# Ranking minibinder variants against a TniQ family protein

The target is a TniQ family protein from Cyanophyceae, and the sequence used here may represent one domain of it.

Target sequence: MRLENGLESWLFPVEPMEGESLSHFLGRVRRRNHLTPNALGQLAGIGAIITRWERFHLNPFPTDKELKALGEVVGVDAERLREMLPPKGEGMMFEPIRLCGACYADSACHKIEWQFKSVWMCEKHRLKLLSKCPQCGKKFKIPALWEFGECDRCRLLFREMAKSSKIQQTSISLFSDSLS

The site combines loops and helices. One part centres on a hydrophobic loop carrying target Trp10, Leu11 and Phe12. The other runs from target Arg32 to Leu43 and mixes polar groups with leucines. The binder is a 72-residue miniprotein with three helices.

Starting binder: QTYIDMIREAVAAAVGNLTALESLLKKLSYVQFLQAVQRSLQGGAEREETEEVLRELEEQKQFVEREIAKHQ

Computed backbone of the complex, before any changes:
Amino acid sequence: MRLENGLESWLFPVEPMEGESLSHFLGRVRRRNHLTPNALGQLAGIGAIITRWERFHLNPFPTDKELKALGEVVGVDAERLREMLPPKGEGMMFEPIRLCGACYADSACHKIEWQFKSVWMCEKHRLKLLSKCPQCGKKFKIPALWEFGECDRCRLLFREMAKSSKIQQTSISLFSDSLS
Amino acid sequence: QTYIDMIREAVAAAVGNLTALESLLKKLSYVQFLQAVQRSLQGGAEREETEEVLRELEEQKQFVEREIAKHQ
């Protein structure tokens, strides 16, 4: 099935980023190497299941066998791939897709924690997660499709979306201080 | 930047370095396999795009082979 092992075989290897969701990682692997989700799934021997994972349709949850098979194709061990999936017992939402613009400016990837039902704000920047473009209101595509890091309607860059959130947060903070 | 452009840049960066050329030839062969699997699953314009990539990969492989031969 496989000709060679891991990242050493790939012309343009892709390594996972810290906190990155599996959806975003798989999109980067596919685009960097000119592959469709169907082709990547076929190479891993898991077929169309990979498309469901890109959409956060994780029921049934990816098995150890499936993660090992994918990992041997993309050159990432199964345990590292599991870190791009929710921990056991974590409630997930597959929509809306959410992001923190400030986090995206720091590291251009979708974080798996942004899809946890228990998480509504970015802790690092203390900004509410955006569920739609603050400029035009368009909902975000699945992270596997985040090729340019921008709203697919108005083209506002994700890394610039925190400017609106920061302004609003700063205003709220100043208002709260003055009332104290 | 297209995938074909990226391949060309990677090959150009290896010129003059025998170790890099030998490593690159193996990677080009693997990528060629990946693209052939993809072609088998596609039709229409997507298949035509993949076929163009495969032609470019074959050309680049042959170029790399010739460059390696210069060091023999």

All structures and outcomes here are computed, and none has been checked by experiment. Each step makes its substitutions in the parent sequence, meaning the best design so far, and is compared with it. Residues belong to the binder unless marked as the target's.

## Step 1

Q: What follows from Tyr3→Thr in helix 1 and Gln38→Tyr in helix 2?

A: The variant ranks far lower. In the parent sequence, Tyr3 rests against target Phe12, Asn33 and His34, while Gln38 hydrogen-bonds to the backbone of target His34 and Thr36. The variant cannot be placed reliably on the target, and either substitution could be responsible.

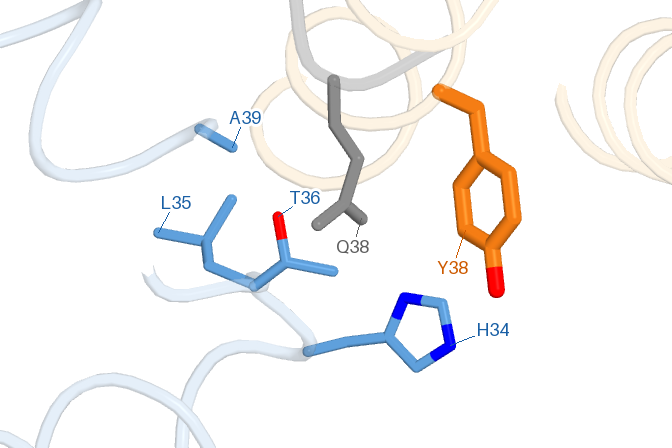
Gln38→Tyr is laid onto the parent's pose, with the old side chain gray, the new one orange, and target His34, Leu35, Thr36 and Ala39 blue. Each close-up shows one of several predicted models, with close polar atoms joined by dashes; the discussion ignores those that don't recur across predictions.

## Step 2

Q: How does Tyr3→Thr fare alongside Tyr30→Trp in helix 2?

A: It scores far below the parent sequence. Tyr30 originally lies against target Leu3, Ser9 and Trp10, but the variant has no dependable binding mode. Threonine at position 3 is shared with step 1, which makes it a suspect without isolating it.

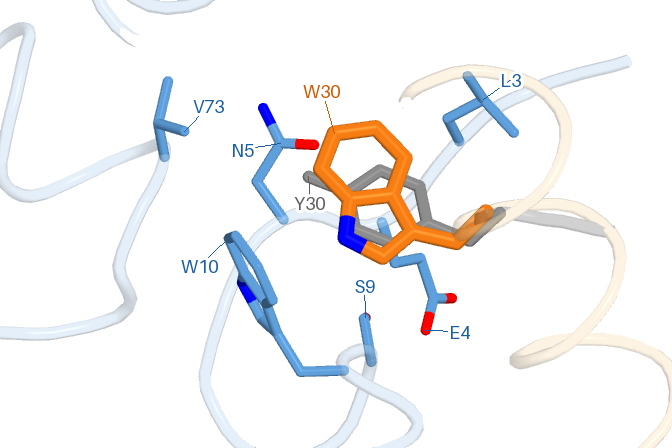
Tyr30→Trp is shown near target Leu3, Ser9 and Trp10.

## Step 3

Q: What does Phe33→Arg in helix 2 do alone?

A: Predicted affinity falls sharply. Phe33 meets target Leu3 and Leu43, and with arginine the binder's placement becomes uncertain. A charged side chain probably suits these leucines poorly, since they cannot replace the water it would shed.

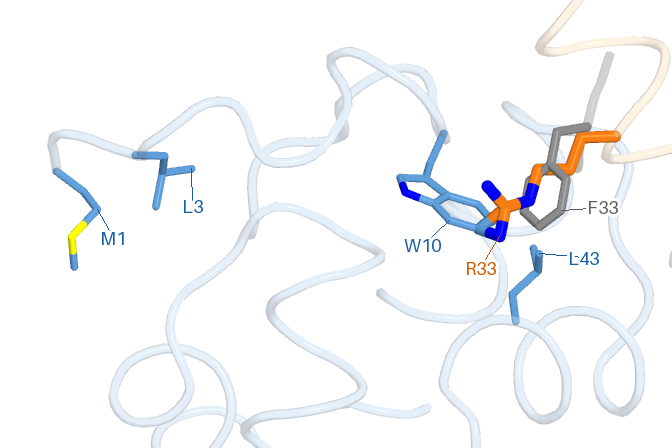
Phe33→Arg appears with target Met1, Leu3, Trp10 and Leu43.

## Step 4

Q: What comes of Met6→Gln in helix 1 with Tyr30→Met?

A: The variant ranks about level, so the parent sequence stays. Like methionine, Gln6 touches target Phe12, and it now hydrogen-bonds to target Arg32. Met30 keeps target Leu3 and Ser9 but loses Trp10. The effects may cancel, or both may be small.

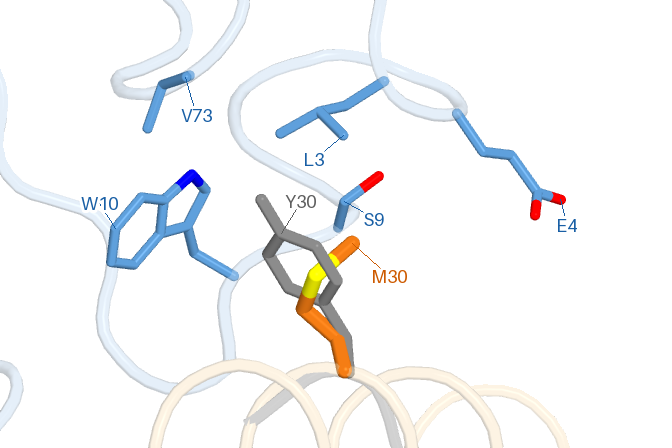
Tyr30→Met is drawn beside target Leu3, Ser9 and Trp10.

## Step 5

Q: Where do Ser29→Gln in helix 2 and Val53→Leu in helix 3 leave the design?

A: It ranks higher, and both substitutions are carried forward. Position 29 has no lasting target contact before or after. Leu53 settles against target His34, which valine only grazed, and Ile7 gains target Phe12. However, Gln35 and Glu49 lose their hydrogen bonds to the target His34 side chain. With these mixed changes, neither substitution can take the credit alone.

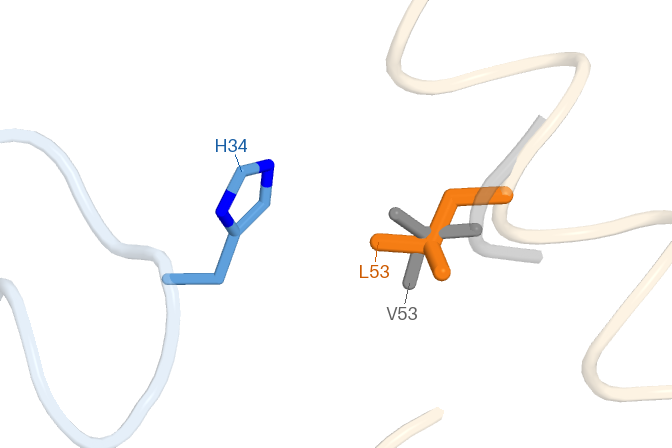
Val53→Leu is shown next to target His34.

## Step 6

Q: What is the effect of Tyr30→Met with Leu34→Asp, both in helix 2?

A: Predicted affinity is far lower. The parent's Leu34 sits against target Trp10 and Leu43, whereas the variant yields no trustworthy arrangement. Met30 was tolerated in step 4, so a negative charge on this hydrophobic patch is the likelier cause.

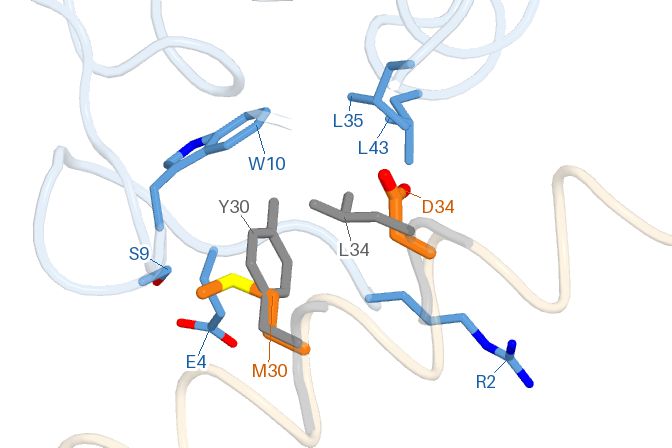
Tyr30→Met and Leu34→Asp are overlaid on the parent's pose near target Ser9, Trp10, Leu35 and Leu43.

## Step 7

Q: How does the design respond to Val31→Ala and Phe33→Ala in helix 2?

A: It scores far below the parent sequence. Val31 touched target Leu11 and Phe33 touched target Leu43, but neither alanine holds a steady contact. Val37 also loses target Gln42 and Leu43. Reduced hydrophobic contact is a plausible cause, though this step cannot separate the two positions.

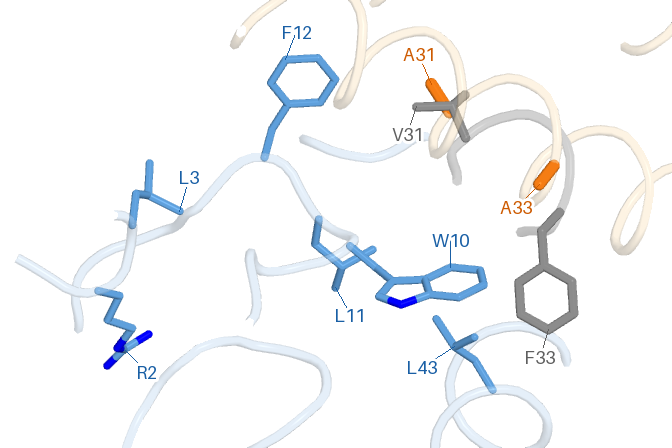
Phe33→Ala and Val31→Ala appear with target Leu3, Trp10, Leu11 and Leu43.

## Step 8

Q: What happens when Tyr3→Thr is paired with Gln38→Leu?

A: The pair ranks far lower. No reliable complex emerges, so the new contacts are unknown. Leucine cannot make glutamine's side-chain hydrogen bonds to the target backbone, and threonine lacks the broad ring that meets target Phe12. Either loss could matter.

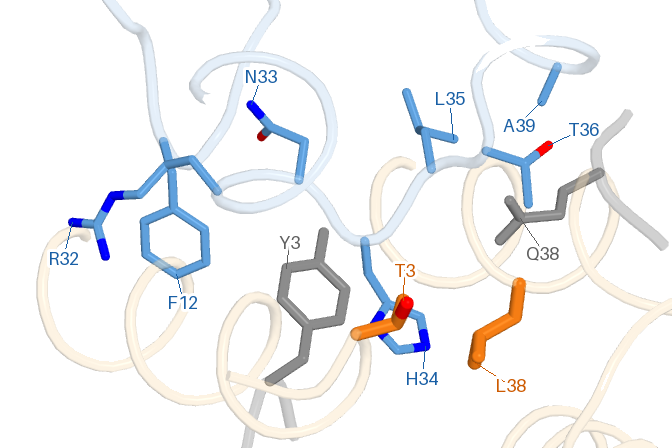
Gln38→Leu and Tyr3→Thr are superimposed on the parent's pose by target Phe12, Asn33, His34 and Thr36.

## Step 9

Q: What results from Met6→Phe in helix 1 and Leu41→Lys in helix 2?

A: Predicted affinity falls steeply. Phe6 retains methionine's partners, target Phe12 and Arg32. Lys41 trades leucine's fit against target Asn38, Ala39 and Gln42 for a hydrogen bond to that glutamine. The whole binder shifts, and Tyr3 loses target Phe12. Either the bulkier ring or the new charge might drive the movement.

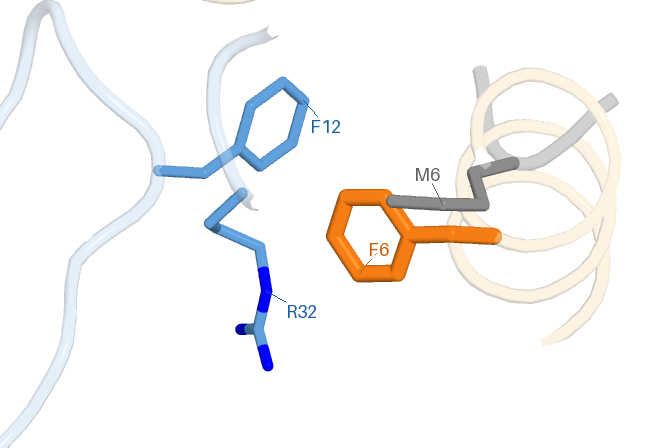
Met6→Phe is drawn with target Phe12 and Arg32.

## Step 10

Q: How does Leu53→Phe in helix 3 compare?

A: It scores below the parent sequence. Leucine lay against target His34, but phenylalanine finds no stable partner, and Met6 loses target Arg32. Contacts gained elsewhere do not make up the difference. The rigid ring may be too large to sit well here.

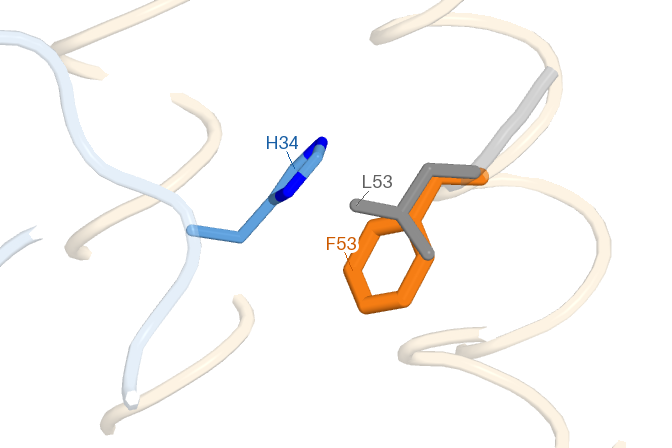
Leu53→Phe appears beside target His34.

## Step 11

Q: What do Met6→Asp and Tyr30→Asp do together?

A: Predicted affinity is lower. Asp6 stays against target Phe12 and forms a salt bridge with target Arg32. Asp30 touches target Leu3 in place of Ser9 and Trp10. Losing the aromatic contact, or bringing charges near hydrophobic groups, may cost more than the salt bridge returns.

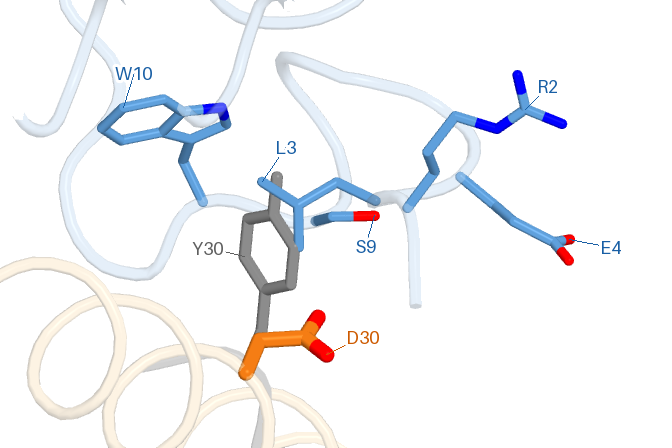
Tyr30→Asp is shown among target Arg2, Leu3, Glu4, Ser9 and Trp10.

## Step 12

Q: Where does Tyr3→Met in helix 1 rank when joined by Val37→Ala in helix 2?

A: It ranks far lower. Met3 reaches the same target residues as tyrosine, while Ala37 gives up valine's hold on target Gln42 and Leu43. Phe33 loses target Leu43 too. This suggests a gap around that leucine, although methionine may also be a poor stand-in for the ring.

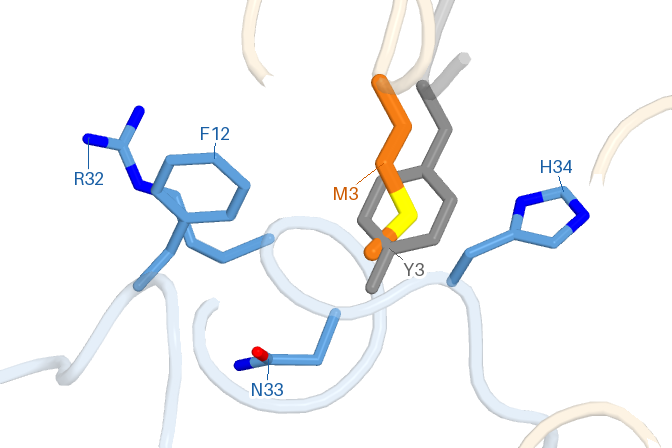
Tyr3→Met is drawn near target Phe12, Arg32, Asn33 and His34.

## Step 13

Q: What does Val31→Ala do by itself?

A: Predicted affinity rises, and Ala31 joins the parent sequence. Alanine only brushes target Leu11, valine's former partner, but Ile7 and Leu28 now reach that residue, and Leu34 gains target Leu35. A smaller side chain may let its neighbours approach more closely. Since step 7 used the same parent, its large drop points to Phe33→Ala, alone or in combination.

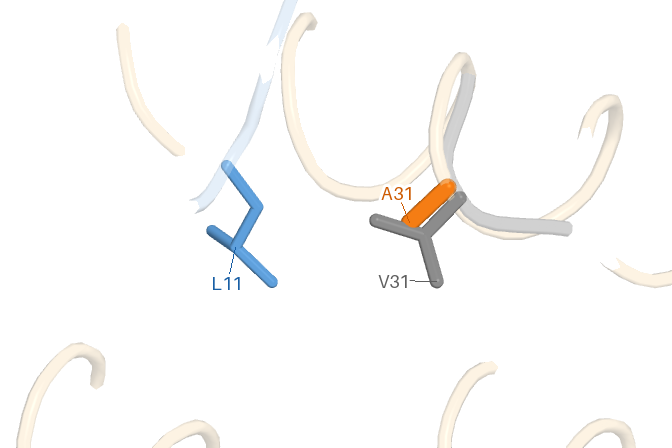
Val31→Ala is shown with target Leu11.

## Step 14

Q: What follows from Leu24→Ile and Leu34→Val in helix 2?

A: Predicted affinity is essentially unchanged, and neither substitution is kept. Ile24 makes fuller contact with target Leu11 than leucine did, and Val34 preserves contact with target Trp10, Leu35 and Leu43. Both positions appear to tolerate these modest changes in hydrophobic shape.

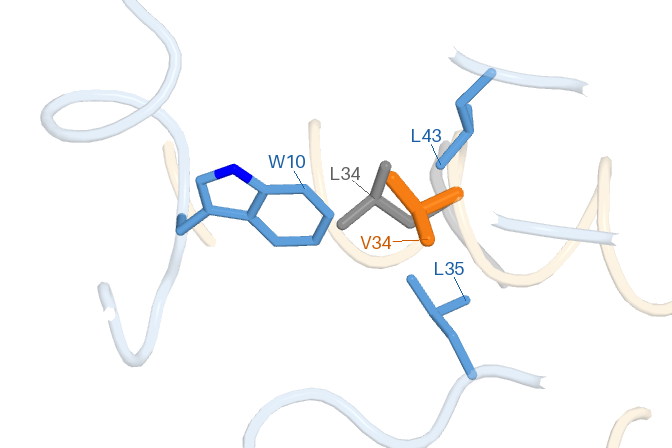
Leu34→Val appears with target Trp10, Leu35 and Leu43.

## Step 15

Q: How do Leu34→Gln and Leu53→Val fare?

A: The variant scores above the parent sequence and replaces it. Gln34 keeps leucine's contacts with target Trp10, Leu35 and Leu43, perhaps because it is longer than the aspartate of step 6 and uncharged. Val53, the starting residue, still touches target His34, whose side chain now hydrogen-bonds with Gln35, Gln38 and Glu49. The Gln35 and Glu49 bonds vanished in step 5, so valine may leave them more room, but neither substitution is tested alone.

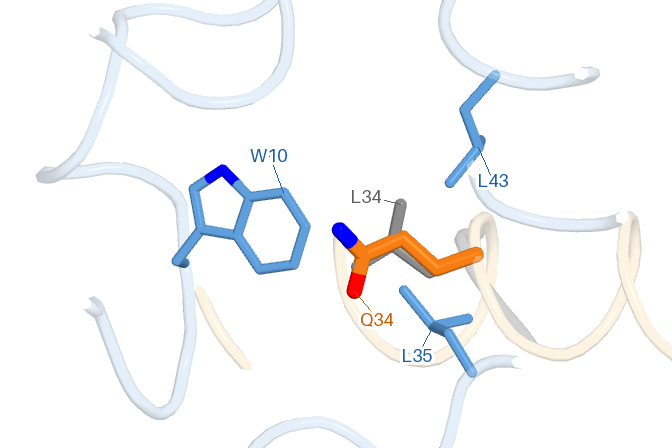
Leu34→Gln is drawn beside target Trp10, Leu35 and Leu43.

## Step 16

Q: What comes of Lys27→Gly in helix 2 and Thr50→Ile in helix 3?

A: The design ranks far lower. Lys27 lay along target Ser9, Trp10 and Leu11, a stretch that glycine hardly reaches. Position 50 only skims target His34 with either side chain. Glycine is the likelier cause, since it removes contact surface and tends to destabilize helices.

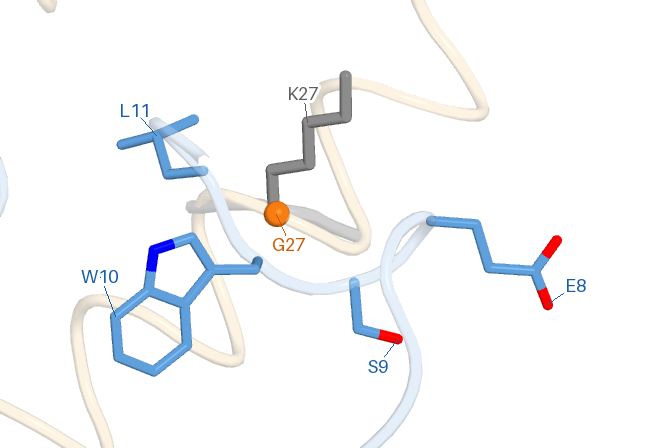
Lys27→Gly is shown by target Glu8, Ser9, Trp10 and Leu11.

## Step 17

Q: What is the effect of Lys27→Arg with Phe33→Met?

A: The variant scores about the same, leaving the parent sequence in place. Arg27 keeps lysine's contacts and adds hydrogen bonds to the backbone of target Trp10 and Leu11. Met33 meets target Leu43 as phenylalanine did, suggesting that a sizeable nonpolar group is enough. The contacts do not explain why the added bonds bring no gain.

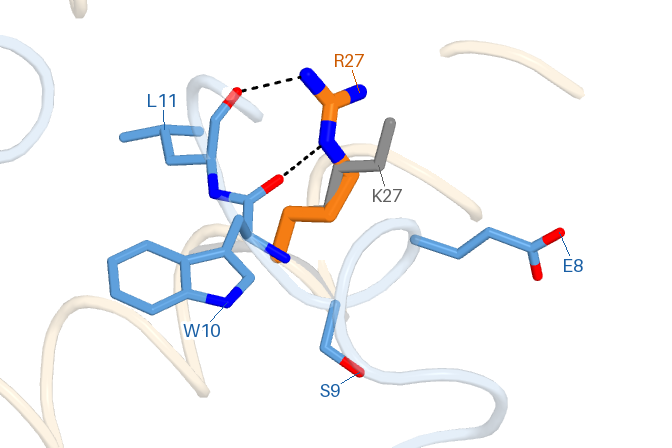
Lys27→Arg appears near target Glu8, Ser9, Trp10 and Leu11.

## Step 18

Q: What does Gln38→Ile do alone?

A: Predicted affinity falls. Isoleucine still touches target Leu35 and Ala39, but cannot hydrogen-bond to target His34 or Thr36. Glu49 also loses its hold on target His34. Glutamine's amide therefore seems to support a polar network that nonpolar contact does not replace.

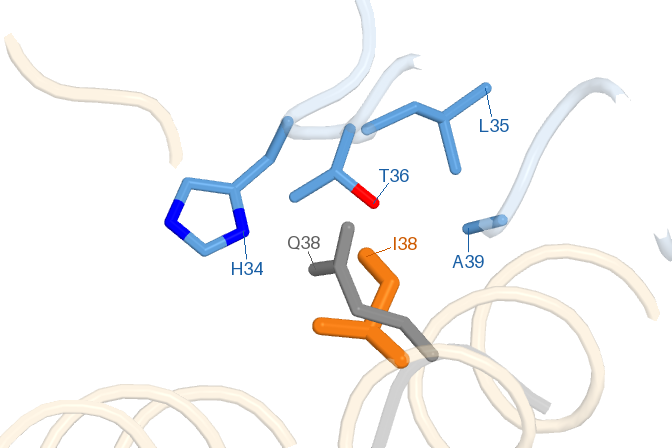
Gln38→Ile is drawn with target His34, Leu35, Thr36 and Ala39.

## The resulting design

The best design is that of step 15, which ranks far higher than the start and has a confidently predicted interface. It carries Ser29→Gln, Val31→Ala and Leu34→Gln, with position 53 back at valine.

Final binder: QTYIDMIREAVAAAVGNLTALESLLKKLQYAQFQQAVQRSLQGGAEREETEEVLRELEEQKQFVEREIAKHQ

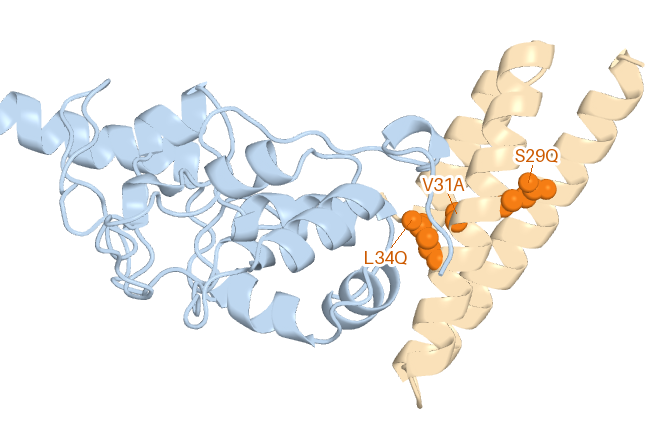
The whole final complex shows the target in pale blue and the binder in pale orange, with side chains that differ from the start as orange spheres.

## What this target wants from a binder

Helix 2 carries most of the modelled interface. Along target Ser9 to Leu11, the predictions favor a long lysine or arginine at position 27, tyrosine at 30 (methionine appears tolerable), and a small alanine at 31. Around target Leu43, they favor phenylalanine or methionine at 33 and an uncharged residue at 34, with Val37 and Leu41 covering the nearby target Gln42.

Around target His34, they favor hydrogen-bonding side chains in Gln35, Gln38 and Glu49, with valine or leucine at 53. On helix 1, the best design covers target Phe12 with Tyr3, Met6 and Ile7.

Single substitutions argue against arginine at 33, isoleucine at 38 and phenylalanine at 53. Paired ones argue less directly against threonine at 3, glycine at 27, aspartate at 30 or 34, alanine at 33 or 37, and lysine at 41. Overall, the predictions favor preserving close hydrophobic fit and the hydrogen bonds around target His34 over adding an isolated salt bridge or hydrogen bond.